The target is a TPR-repeat Zn-dependent protease from Enterobacteriaceae, or possibly one domain of it: MGSNNYDLARKTLQPLLSADPQNAWYLDLATDIDLGQKKTADAINRLKNAREIRTNPVLQLNLANAYLQGGQAAEAAQILNRYTFSYKDDSNGWDSAGAG

The starting design is an 83-residue minibinder: MFTDEELEKIAQGKKEQAKKILEMVKDNPRQRKPVKEILKNQIDQSEELAKEFKKNSEDPPAEILISLLSARPEVIKEILEED

The site is mostly helical. Binder helix 3 lies against target A9, T12, L13 and L29, helix 2 crosses target W25, P57, V58 and L61, and helix 1 reaches target L68 and L80. Between these patches, target D28 and D32 form salt bridges with the binder. The structures and the binding outcomes are both computational predictions, not experimental measurements. Each trial modifies the incumbent, the best design so far.

Trial 1 makes N41M in helix 2, where the asparagine only grazes target V58 and Y87. The calculation favors the substitution, and it is kept. Methionine rests against target P57, although binder K33 loses its salt bridge to target D95. A longer, nonpolar side chain probably covers this hydrophobic spot better.

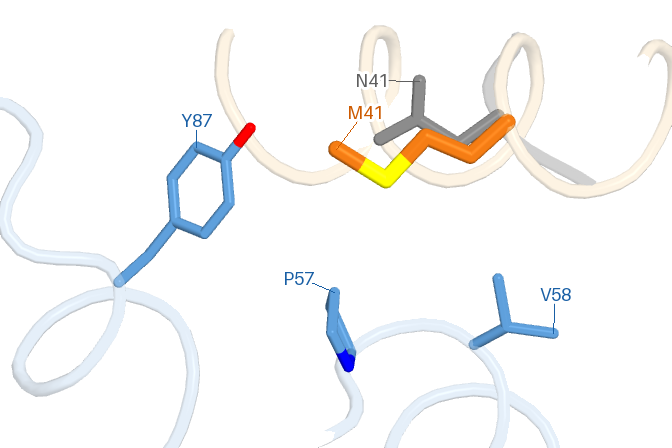
N41M near target P57, V58 and Y87, with the old side chain gray, the new one orange and target residues blue. These views use one predicted model apiece and draw its polar contacts as dashes; the description keeps to bonds found in a majority of the models.

Trial 2, L49P, replaces a helix 2 leucine that contacts target W25 and Y26. The variant is expected to be a stronger binder and becomes the incumbent. Proline keeps only W25, while binder E52 gains contact with that tryptophan and binder F53 reaches target L29. Other contacts lapse, including the hydrogen bond from binder Q42 to target D28. Proline usually strains a helix, so the benefit may come from repositioning its neighbors.

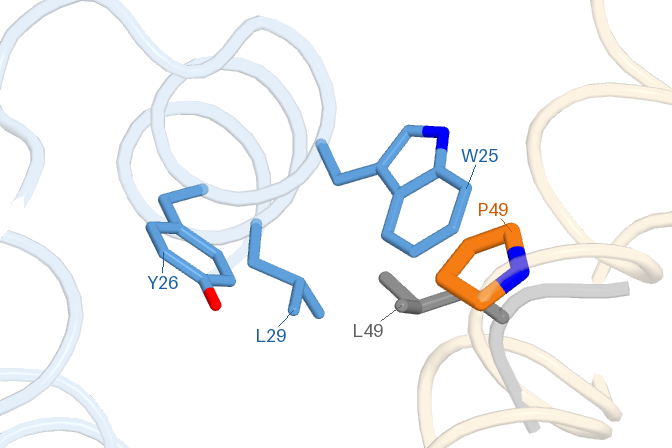
L49P beside target W25, Y26 and L29.

Trial 3 tests F53E in helix 2, where the ring lies against target L16, Y26 and L29. It is strongly disfavored by the calculation. Glutamate gives up these contacts and merely brushes target W25, which suggests that a charged group cannot replace the ring on this nonpolar patch.

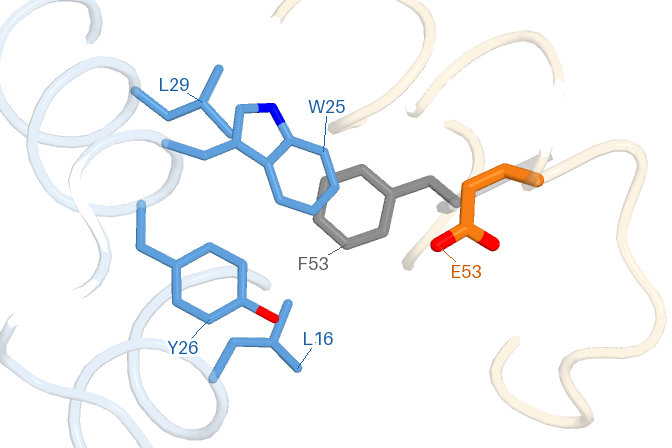
F53E with target L16, W25, Y26 and L29.

Trial 4 combines E37R/S67Q. Binder E37, in helix 2, lightly touches target Y87, and S67, in helix 3, has no persistent target contact. The pair is favored by the calculation and carried forward. Arginine skims target Y87, D89 and D90, glutamine stays unengaged, and the backbone of binder P61 gains a hydrogen bond to target T12. Reversing the charge near acidic residues plausibly helps, but neither substitution is tested alone.

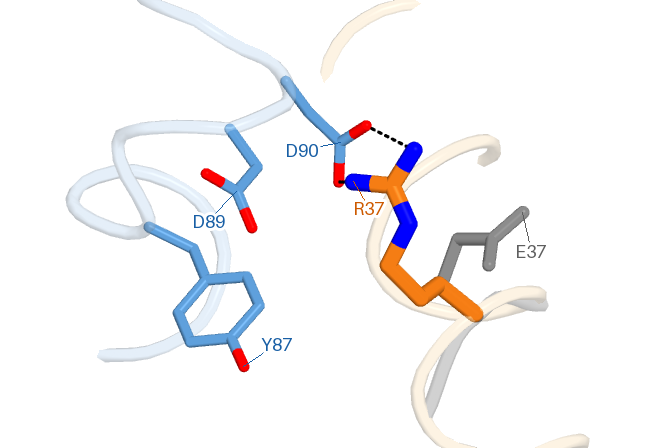
E37R near target Y87, D89 and D90.

Trial 5 introduces Q17R/P34F. Binder Q17, in helix 1, contacts target N65, while P34, in helix 2, grazes target Y87 and D90. A much weaker binder is expected. Arginine forms a salt bridge with target D32 and touches target L35, and phenylalanine meets target P57, T84 and Y87. These added contacts do not explain the loss, and this trial alone cannot apportion it.

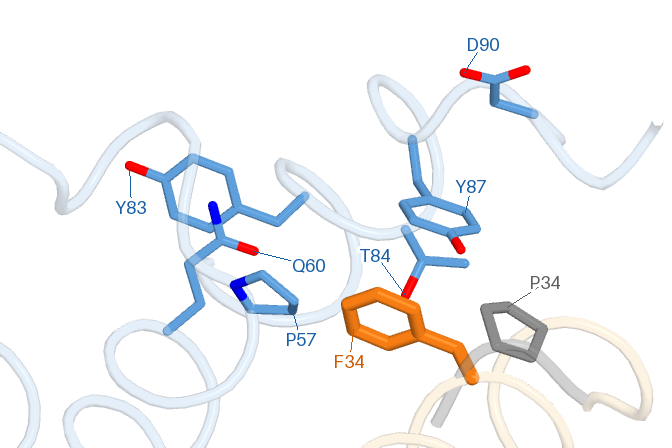
P34F among target P57, Q60, Y83, T84, Y87 and D90.

Trial 6 makes Q17R alone, again removing the glutamine next to target N65. The calculation strongly disfavors it. Arginine exchanges N65 for target D32 and L35, and this substitution suffices for a large penalty. Binder K14 already pairs with D32, and another bulky cation may crowd that site.

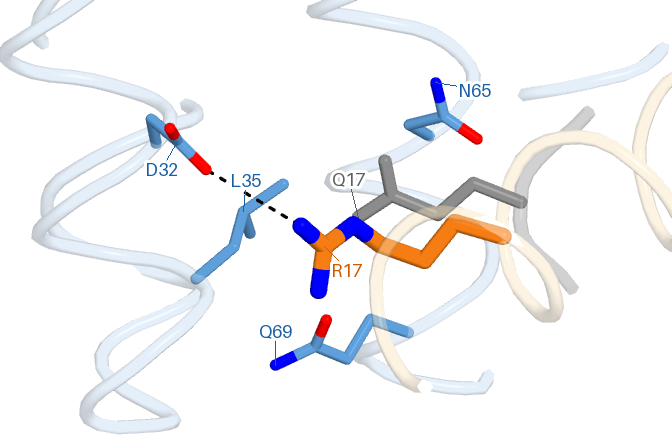
Q17R with target D32, L35, N65 and Q69.

In trial 7, Q17R/I38A changes the same glutamine and a helix 2 isoleucine that covers target P57, V58 and L61. This design is expected to be a weaker binder than the incumbent. Alanine loses V58, while arginine engages target D32 and L35 and retains target N65. That retained contact might explain why the penalty is smaller than for Q17R alone.

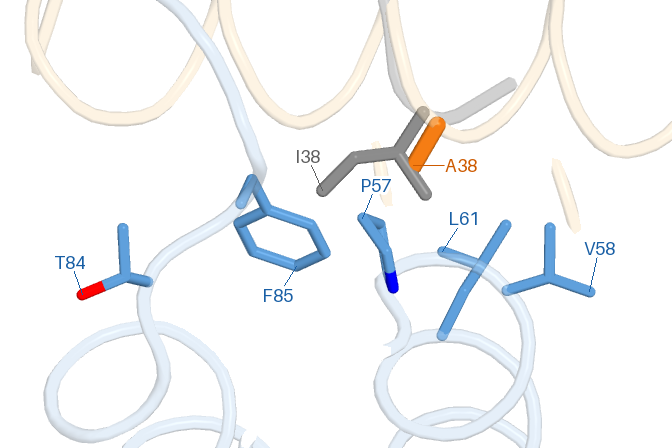
I38A facing target P57, V58, L61, T84 and F85.

Trial 8, Q17R/I21L, alters the glutamine along with a helix 1 isoleucine set against target L61, N65, L68 and L80. The combination is heavily disfavored by the calculation. Leucine preserves those contacts and adds target A64, while arginine again leaves N65 for target D32 and L35. The Q17R penalty probably dominates.

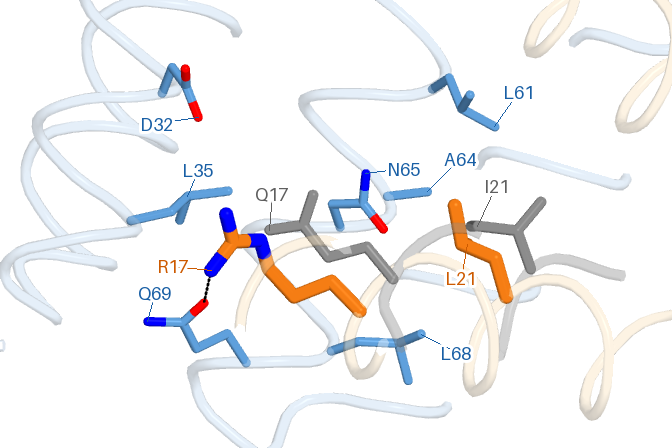
Q17R/I21L with target D32, L35, L61, A64, N65 and L68.

Trial 9 places M24V in helix 1, where methionine spans target L68, A76, A77 and L80. Predicted binding is about the same, and the incumbent stays. Valine loses only A76, and its remaining nonpolar contacts appear sufficient.

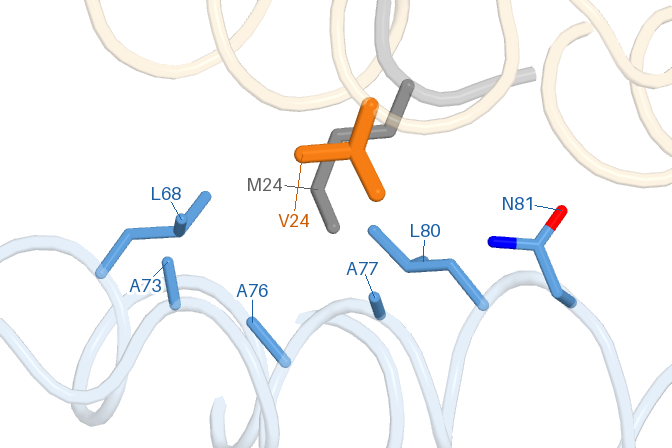
M24V opposite target L68, A76, A77 and L80.

Trial 10 makes Q42R/E48P in helix 2, where glutamine hydrogen-bonds to target N62 and glutamate leans on target W25. The result is expected to be a far weaker binder. Both contacts survive and arginine adds a salt bridge to target D28, but binder P61 loses its hydrogen bond to target T12. Adjacent prolines may distort the helix, or the arginine may compete with binder R72 for D28; the trial cannot separate these possibilities.

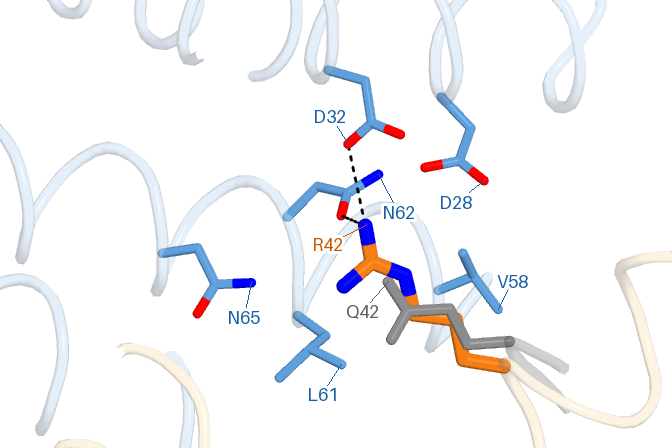
Q42R near target D28, D32, V58 and N62.

Trial 11, E52R, reverses the charge of a helix 2 residue lying against target W25. The calculation shows no clear preference, so it is not adopted. Arginine also contacts W25, suggesting that the aliphatic part of the side chain matters more here than its charge.

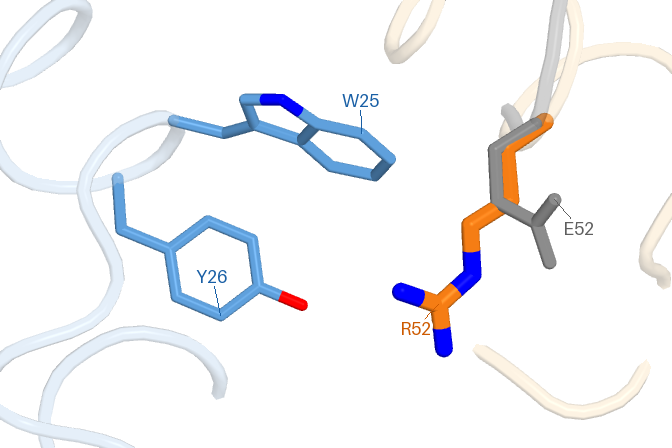
E52R beside target W25 and Y26.

Trial 12 tests P34A at the proline that skirts target Y87 and D90. Expected binding is essentially unchanged, and the proline stays. Alanine makes only glancing contact with target T84, consistent with neither small residue contributing much.

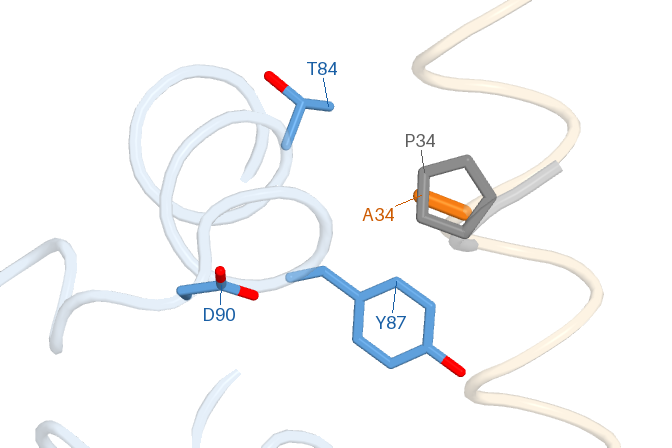
P34A near target T84, Y87 and D90.

Trial 13 applies M24L to the methionine contacting target L68, A76, A77 and L80. The substitution is neutral in the calculation and is set aside. Leucine keeps all but A77, so, as with valine, the exact nonpolar shape seems unimportant.

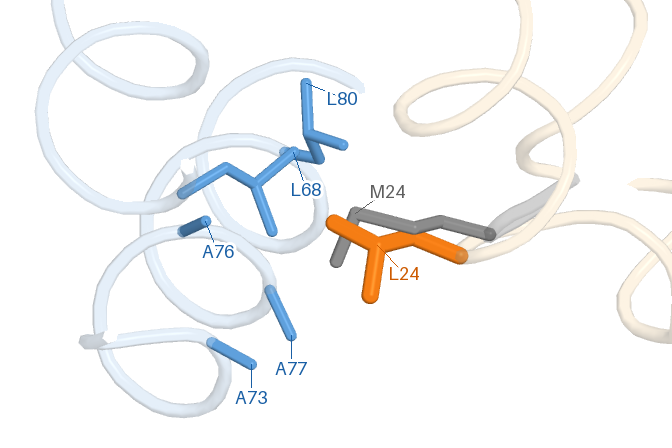
M24L with target L68, A73, A76, A77 and L80.

In trial 14, Q45L replaces a helix 2 glutamine resting on target V58. The calculation disfavors it. Leucine keeps V58 but also presses against target D28, where it may shield the carboxylate from water without offering a hydrogen bond.

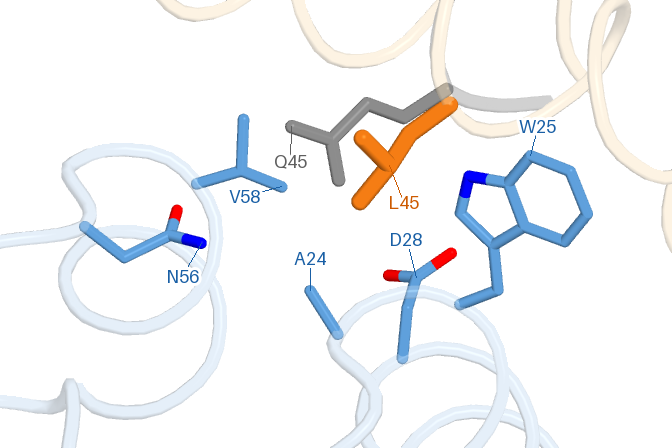
Q45L among target A24, W25, D28, N56 and V58.

Trial 15 combines R30S/P34A in helix 2, where both original residues lightly touch target D90 and the proline also grazes target Y87. Predicted binding is comparable to that of the incumbent, which is retained. Serine hydrogen-bonds to the Y87 backbone, and alanine contacts target F85, S86 and Y87. The contacts do not explain the absence of a gain.

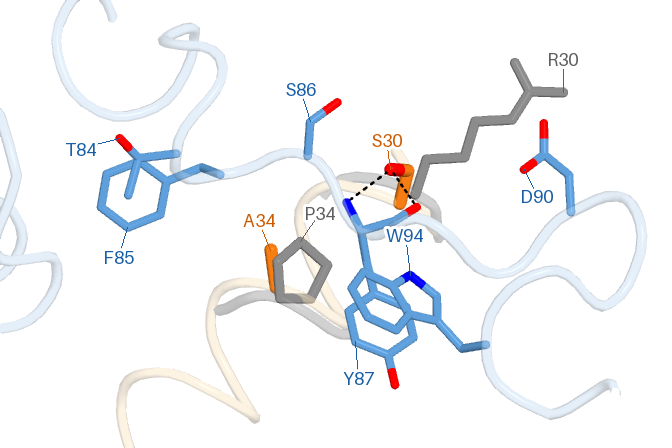
R30S/P34A alongside target F85, S86, Y87 and D90.

Trial 16 makes K33R/I38A in helix 2, where lysine contacts target D90 and isoleucine covers target P57, V58 and L61. The calculation neither favors nor disfavors the pair, and it is not kept. Arginine finds no lasting partner and alanine loses V58. The lost contacts appear dispensable, although opposing effects could cancel.

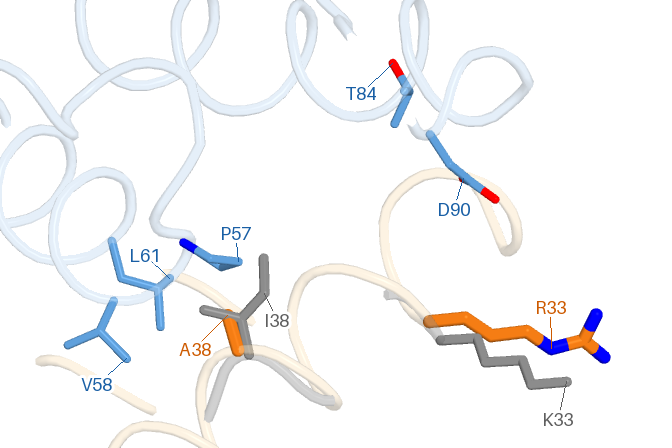
K33R/I38A with target P57, V58, L61, T84 and D90.

Trial 17, K20E, changes a helix 1 lysine that just reaches target L68. Little change in binding is expected, and the incumbent stands. Glutamate sits more closely against that leucine, which, being uncharged, probably has little preference between the charges.

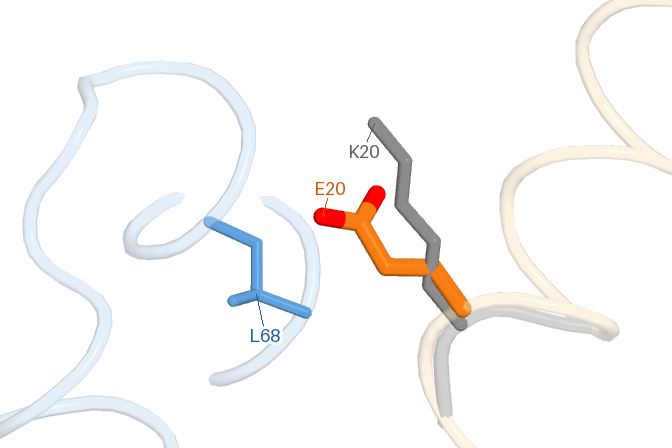
K20E next to target L68.

The overall best design carries N41M/L49P/E37R/S67Q, has a confidently modeled interface and is expected to be a much stronger binder than the start: MFTDEELEKIAQGKKEQAKKILEMVKDNPRQRKPVKRILKMQIDQSEEPAKEFKKNSEDPPAEILIQLLSARPEVIKEILEED

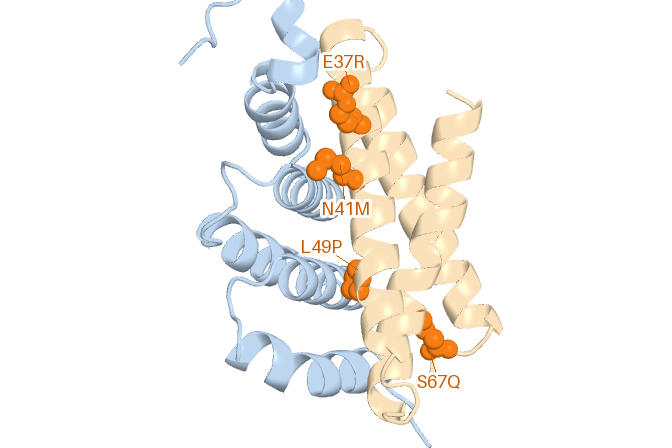
The final complex, with the target pale blue, the binder pale orange and side chains that differ from the start as orange spheres.

For this target, the predictions favor nonpolar coverage on either side of a polar center. The clearest preferences are for binder F53 against target L16 and L29, M41 against target P57 and V58, and P49 beside target W25. Binder I21 and M24 cover target L68 and L80, with valine or leucine also tolerated at position 24. Binder I64, L65, L68 and L69 supply further packing, though their roles are not probed. E37R/S67Q is favored as a pair, possibly because it brings positive charge toward target D89 and D90.

At the center, the predictions favor keeping glutamine at binder positions 17 and 45, with binder K14 and R72 paired to target D32 and D28. Charge matters little at binder positions 20 and 52. The changes to avoid are glutamate at 53, arginine at 17, leucine at 45 and Q42R/E48P; an extra salt bridge to an already paired aspartate does not ensure stronger predicted binding.